# Side-chain swaps in a minibinder against a Sushi domain-containing protein

The target, a Sushi domain-containing protein from Sinocyclocheilus: MCAAPNIPNADIVRGQRQKYGVNSRITFKCHPGFEPEEPFEITCDYRGQWIGLRQQCTGMFLLLNKCGPPPDVNDADTIEITRKEYNTGERVEYSCFNKFTLDLRQSFSKYLTCEQGEWRGKIRCLSKYEHASPYISYKHIMM

The starting 63-residue minibinder: VTVIRSAEEFLAVHAASRAVIARMSPEERRRYRAFRRGVPPDYLGVPYREGGRLRGVAIRVLD

A model of the two together, with the target as the first chain:
């Protein structure tokens, strides 16, 4: 007799029973997104052990490597129409709006890069007047 | 239509624009970005509200 097996991230597709005697067989299929894609089988042996139980369903963490749409950035937009999902290693290029120029000093760049579910990088657009100026919070041209 | 001729004017307009942008809904921000993509190179695209409605104007910036 074998105990009921527990294989994470898989469904039984054949052979589920209340009791498992010697030579009982159970066929599993991994959940969508897990490997292997092919069904696999385990067999109860005379010692009450499942032969083939070391098979595992893997692959879930690849889905955690995707990023969502690129973030909003002050005074800039992406050059191309953005997608809903990006893979790790993909990058998006930003362009500053008219009258602002891209700052490329230090860690600033024109790209954000998707790294393991997060957009990495910093983008800064500056007017020629913006830094070092005294703060003027609400002086306004009539509209 | 106002023309921007000085740094003081530019900075004031930009600060006011930042205040409007900060209160945009996601839909309003999408419309604003589409507007900004169409602004000619010599112009600053400026969002503003009139009667609660979001509008945009392109203001020429002189060198």
């Amino acid at each position: 007799m074998c105990a009921a097996p527990n294989i994470p991230n898989a469904d039984i597709v054949r052979g589920q029973r209340q009791k498992y005697g010697v030579n009982s067989r159970i066929t599993f299929k991994c959940h969508p997104g897990f490997e292997p894609e092919e069904p696999f089988e385990i067999t109860c042996d005379y010692r009450g052990q499942w032969i083939g139980l070391r098979q595992q369903c893997t692959g879930m963490f690849l889905l955690l490597n995707k990023c969502g749409p690129p973030p909003d950035v002050n005074d800039a937009d992406t050059i191309e129409i953005t997608r809903k999902e990006y893979n790790t290693g993909e990058r998006v290029e930003y362009s500053c709006f008219n009258k602002f120029t891209l700052d490329l000093r230090q860690s600033f760049s024109k790209y954000l890069t998707c790294e393991q579910g997060e957009w990495r990088g910093k983008i800064r657009c500056l007017s020629k007047y913006e830094h070092a100026s005294p703060y003027i919070s609400y002086k306004h041209i009539m509209m | 239509v106002t023309v921007i001729r000085s740094a003081e004017e530019f900075l004031a307009v930009h600060a006011a624009s930042r205040a409007v942008i900060a209160r945009m809904s996601p839909e309003e921000r999408r419309r604003y970005r589409a507007f900004r993509r169409g602004v000619p190179p010599d112009y600053l695209g400026v969002p503003y509200r009139e009667g609660g409605r979001l509008r945009g104007v392109a203001i020429r910036v002189l060198d």

The target site includes an acidic stretch (Asp72, Asn74, Asp75, Asp77), a loop from Phe97 to Phe100, and a partly helical region from Ser127 to Met143. All structures and binding outcomes here are computed, not measured. Each trial alters the parent sequence, meaning the best design so far.

## Trial 1: tyrosine 32 to asparagine, arginine 53 to valine

The starting binder has no reliable pose, so its contacts are unknown. Do these swaps make a better or a worse binder?

A better one, as predicted, and both carry forward. Neither Asn32 in helix 2 nor Val53 in strand 2 steadily touches the target, so contacts do not explain the gain.

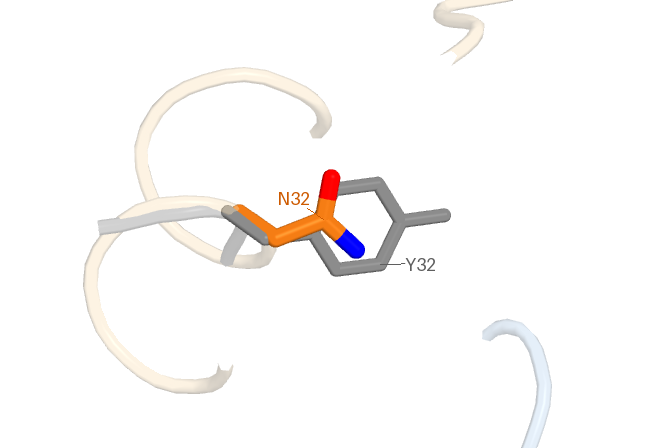
Tyrosine 32 to asparagine, with the old binder overlaid on the new pose: old side chain gray, new orange, and no target residues (blue in close-ups) near enough to draw. Only one of the repeated predictions is pictured each time, with dashes for its possible hydrogen bonds; the text goes by what most predictions agree on, which may be fewer bonds.

## Trial 2: arginine 18 to methionine, arginine 36 to tyrosine

In helix 1, Arg18 rests against target Asn74. In helix 2, Arg36 forms a salt bridge with target Asp75 and lies against Phe97. Are these swaps tolerated without loss of affinity?

No, predicted affinity drops sharply, and no convincing pose remains. Losing the salt bridge is a plausible cause, though either swap could contribute.

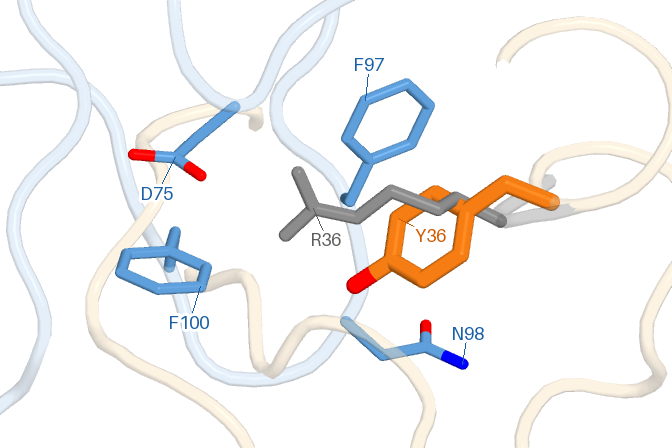
Arginine 36 to tyrosine, overlaid on the earlier pose beside target Asp75 and Phe97.

## Trial 3: threonine 2 to aspartate, isoleucine 21 to valine

Neither loop residue Thr2 nor Ile21 in helix 1 keeps contact with the target. How does this variant compare with the parent sequence?

It outperforms it in the prediction, and both swaps are kept. The new residues also lack steady contacts, but binder Leu11 now meets target Tyr129, suggesting an indirect benefit.

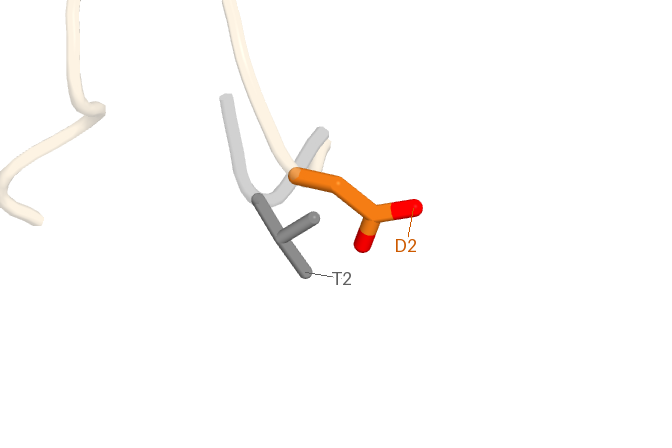
Threonine 2 to aspartate, with no target residue near enough to draw.

## Trial 4: arginine 36 to lysine, aspartate 63 to histidine

Binder Arg36 engages target Asp75 and Phe97, while the binder's terminal Asp63 grazes target Lys128. How do these swaps affect the binder?

It is predicted to underperform the parent sequence badly. The pose shifts, and His63 hydrogen-bonds to target Tyr129 and the Lys128 backbone. Lys36 keeps Phe97 but loses the salt bridge, and binder Arg37 leaves Phe97. Positive charge alone may not replace arginine's broad, flat tip.

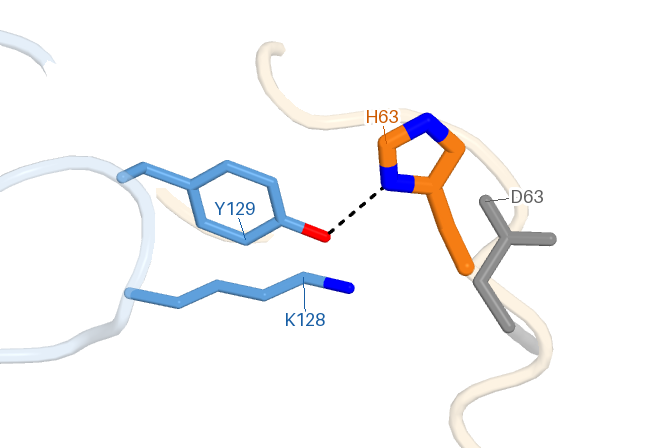
Aspartate 63 to histidine, beside target Lys128 and Tyr129.

## Trial 5: leucine 11 to glutamate, histidine 14 to arginine

In helix 1, Leu11 touches target Tyr129 and Tyr138, while His14 hydrogen-bonds to target Asp75 and leans on Phe100. Does binding go up, go down or stay flat?

Down, steeply, in the prediction. Arg14 forms salt bridges with target Asp75 and Glu130, but Glu11 holds no contact. The pose shifts, adding hydrogen bonds elsewhere while separating binder Arg33 from target Asp72. The new polar contacts apparently cannot repay what is lost.

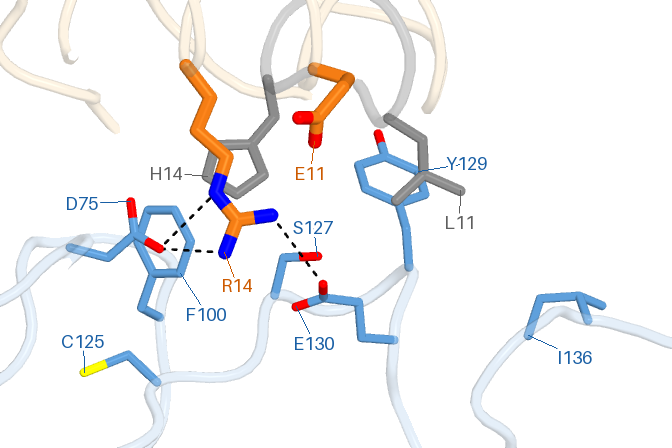
Leucine 11 to glutamate and histidine 14 to arginine, near target Asp75, Phe100, Tyr129 and Glu130.

## Trial 6: leucine 11 to arginine, histidine 14 to lysine

Binder Leu11 again starts against the two target tyrosines, and His14 against target Asp75 and Phe100. Do two positive side chains make a better or a worse binder?

A far worse predicted binder, with no dependable pose. Flexible, charged side chains probably suit this largely aromatic surface poorly.

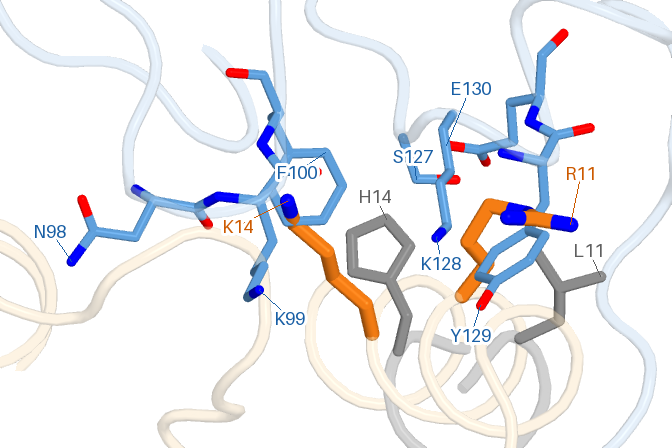
Leucine 11 to arginine and histidine 14 to lysine, overlaid on the earlier pose near target Phe100 and Tyr129.

## Trial 7: glycine 38 to serine, glycine 56 to histidine, valine 57 to glutamate

Gly38 lies in helix 2 and the others in strand 2, all without lasting target contacts. Are these swaps tolerated without loss of affinity?

Yes, predicted affinity even improves, and all three join the parent sequence. None gains a steady contact, while binder Arg29 and Leu44 stop packing against target Asp72 and Phe100, respectively. The contacts leave this gain unexplained.

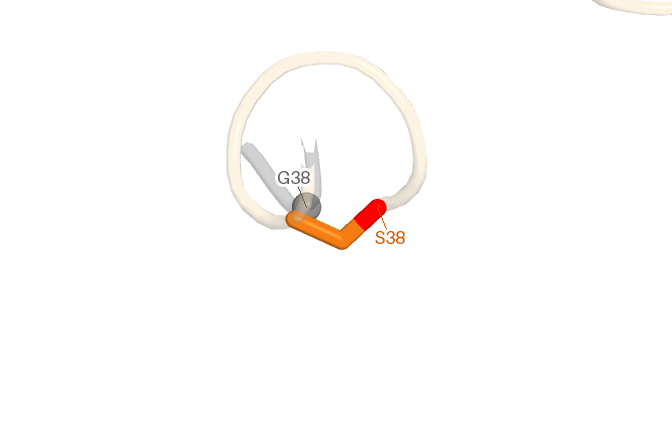
Glycine 38 to serine, with no target residue within drawing range.

## Trial 8: arginine 33 to phenylalanine, proline 40 to tyrosine, tyrosine 43 to leucine

Arg33 in helix 2 forms salt bridges with target Asp72 and Asp77 and touches Phe97. Loop residue Pro40 makes a backbone hydrogen bond to target Asn98, and Tyr43 in strand 1 brushes target Asn98 and Lys99. How does this variant compare with the parent sequence?

Its predicted binding falls far short, and it cannot be placed reliably. Removing two salt bridges is a likely cause, though no swap is isolated.

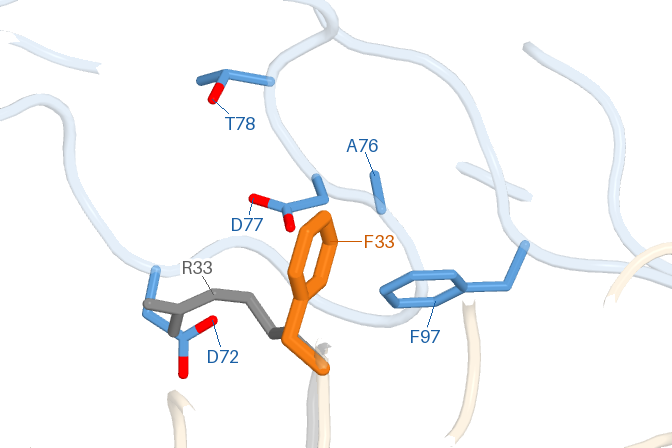
Arginine 33 to phenylalanine, overlaid on the earlier pose beside target Asp72, Asp77 and Phe97.

## Trial 9: leucine 11 to glutamine, arginine 37 to tryptophan

Binder Leu11 now sits against target Ile136. Arg37 in helix 2 pairs with target Asp77 and touches Phe97. What effect do these swaps have?

The variant is expected to underperform by a wide margin. Trp37 lies against target Ser95 and Phe97 without a salt bridge, Gln11 only skims target Tyr138, and binder Arg18 loses its packing against target Asn74. Aromatic bulk seemingly cannot offset these losses.

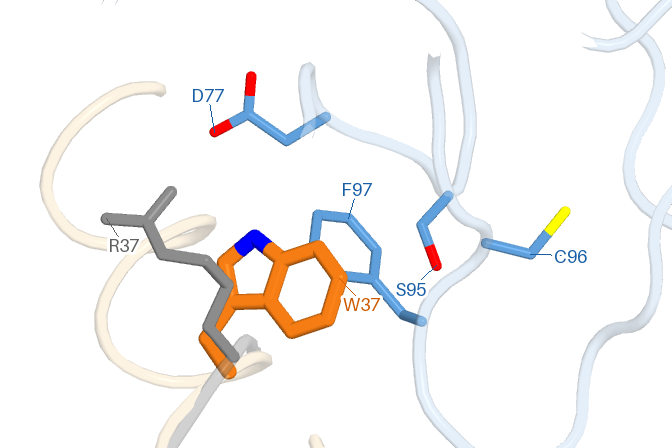
Arginine 37 to tryptophan, beside target Asp77, Ser95 and Phe97.

## Trial 10: alanine 7 to lysine, phenylalanine 10 to tyrosine

In helix 1, Ala7 touches target Tyr129, and Phe10 nestles among target Lys99, Phe100, Ser127 and Tyr129. Is binding up, down or flat?

Far down, as modelled, with no trustworthy pose. This patch may lack room for a long lysine, an added hydroxyl, or both.

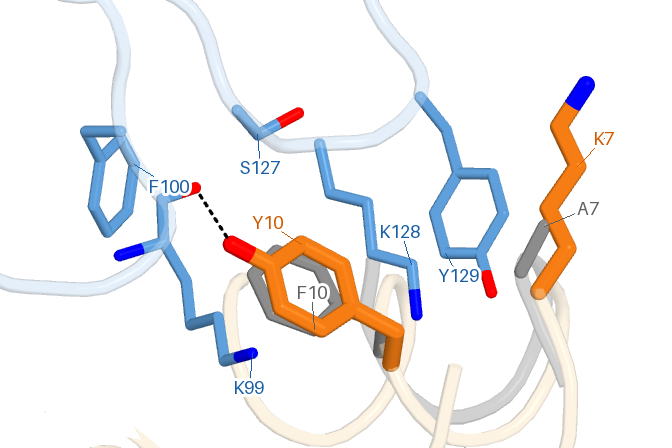
Alanine 7 to lysine and phenylalanine 10 to tyrosine, near target Lys99, Phe100 and Tyr129.

## Trial 11: arginine 18 to glutamate, proline 41 to alanine, glutamate 57 to arginine

Binder Arg18 hydrogen-bonds to target Asn74, loop residue Pro41 grazes target Asn98 and Lys99, and binder Glu57 has no steady partner. Is this a better or a worse binder?

Neither; predicted binding stays comparable, and the parent sequence stands. Glu18 gains a salt bridge with target Lys139 but approaches the like-charged Asp75, effects that may cancel. Contacts at the other two positions are unchanged.

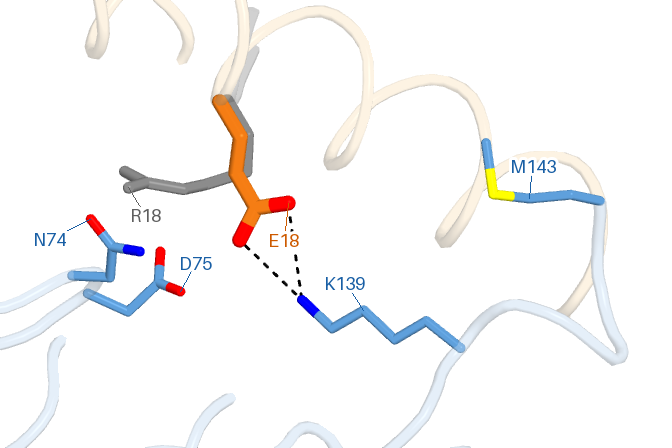
Arginine 18 to glutamate, beside target Asn74, Asp75 and Lys139.

## Trial 12: phenylalanine 10 to alanine, valine 61 to aspartate

Binder Phe10 contacts target Lys99, Phe100, Ser127 and Tyr129, and the binder's loop residue Val61 also touches Lys99. Are these swaps tolerated?

No, much predicted affinity is lost. Ala10 retains only Tyr129, while Asp61 adds a backbone hydrogen bond to Lys99. Binder His14 switches its hydrogen bond from target Asp75 to Ser127. Removing the ring probably leaves a gap that its neighbours fill poorly.

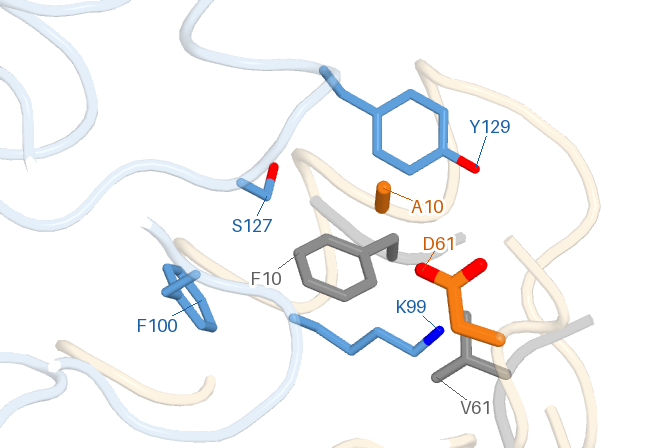
Phenylalanine 10 to alanine and valine 61 to aspartate, near target Lys99, Phe100, Ser127 and Tyr129.

## Trial 13: leucine 11 to glutamate, arginine 55 to valine, histidine 56 to alanine

Binder Leu11 touches target Ile136, while Arg55 and His56 in strand 2 have no steady target contacts. How does this variant measure up to the parent sequence?

It falls far short in predicted affinity. Glu11 merely brushes target Tyr129, and the strand positions remain unengaged. Lost hydrophobic contact is the simplest explanation, though the strand swaps could act indirectly.

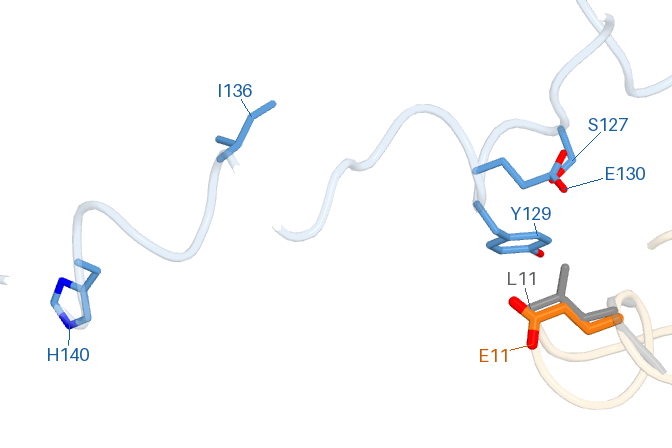
Leucine 11 to glutamate, near target Tyr129, Glu130 and Ile136.

## Trial 14: phenylalanine 10 to leucine, leucine 11 to tryptophan, arginine 37 to lysine

Binder Phe10 occupies the patch around target Phe100 and Tyr129, Leu11 meets target Ile136, and Arg37 engages target Asp77 and Phe97. How do these swaps affect the binder?

It is predicted to underperform severely, and no credible pose emerges. Hydrophobic character and charge are preserved, so shape likely matters at one or more positions.

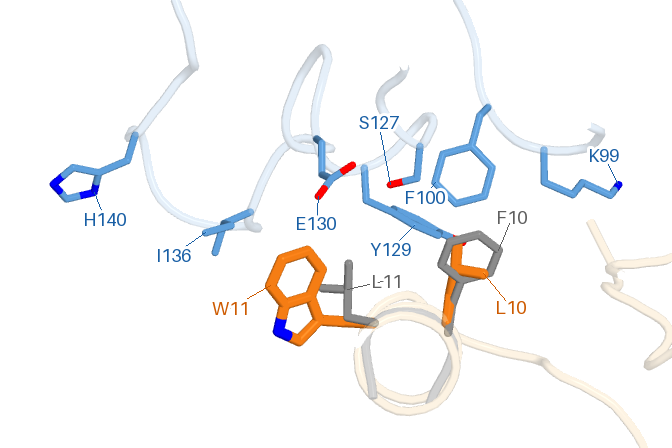
Phenylalanine 10 to leucine and leucine 11 to tryptophan, near target Phe100, Tyr129 and Ile136.

## Trial 15: arginine 36 to glycine, arginine 37 to asparagine

These binder arginines pair with target Asp75 and Asp77, respectively, and both touch Phe97. Is binding up, down or flat?

Down, by a large computed margin. Gly36 hardly reaches Phe97, and Asn37 offers only a hydrogen bond to Asp77. Binder Leu44 regains target Phe100, but losing both salt bridges probably dominates.

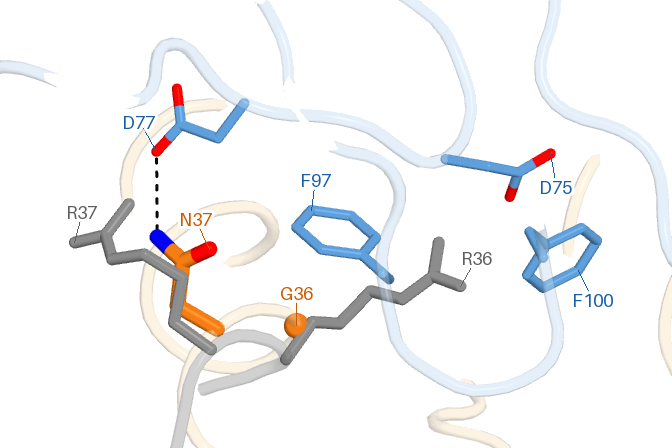
Arginine 36 to glycine and arginine 37 to asparagine, beside target Asp75, Asp77 and Phe97.

## Trial 16: leucine 11 to glutamine, arginine 37 to tyrosine

Binder Leu11 rests on target Ile136, and Arg37 engages target Asp77 and Phe97. Do these swaps yield a better or a worse binder?

A much worse one, in the prediction. Tyr37 keeps Phe97 and hydrogen-bonds to the target backbone at Asp77 and Ser95, while Gln11 scarcely reaches Ile136. Binder Arg33 and Arg36 lose their salt bridges to target Asp72 and Asp75, suggesting that the disruption spreads along helix 2.

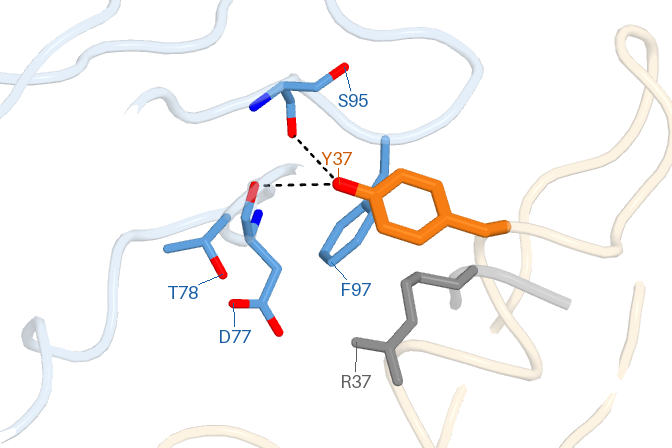
Arginine 37 to tyrosine, beside target Asp77, Ser95 and Phe97.

## What this target wants from a binder

The best design overall comes from trial 7: VDVIRSAEEFLAVHAASRAVVARMSPEERRRNRAFRRSVPPDYLGVPYREGGVLRHEAIRVLD

It carries the swaps from trials 1, 3 and 7 and is predicted to bind far better than the start, with a confidently modelled interface.

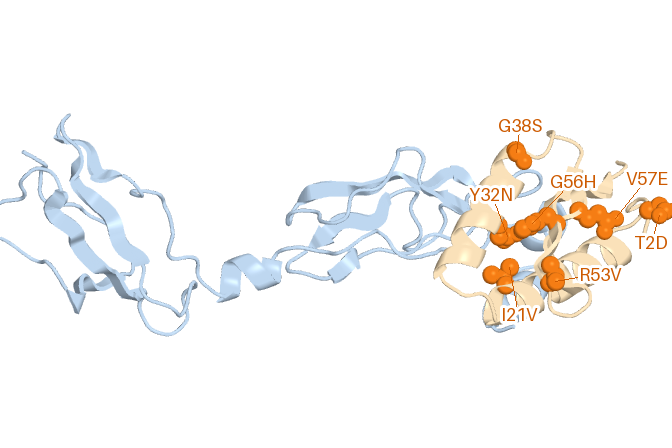
The final complex, with the target pale blue, the binder pale orange and side chains that differ from the start as orange spheres.

On helix 1, the predictions favor small Ala7 against target Tyr129, aromatic Phe10 against target Phe100 and Tyr129, hydrophobic Leu11 against target Ile136, and His14 hydrogen-bonded to target Asp75. Position 18 appears more permissive.

On helix 2, they favor arginines at 29, 33, 36 and 37, which pair with the target's Asp72, Asp75 and Asp77, the last three arginines also lying against Phe97. Binder Val39 and Pro40 add backbone hydrogen bonds to target Asn98, and binder Val61 touches target Lys99.

The predictions disfavor polar or charged residues at 11, reshaping Phe10, and replacing His14, Arg33, Arg36 or Arg37, although every such swap comes with others and individual blame remains an inference. They favor preserving this interface and exploring positions without steady target contact, where all the retained swaps lie.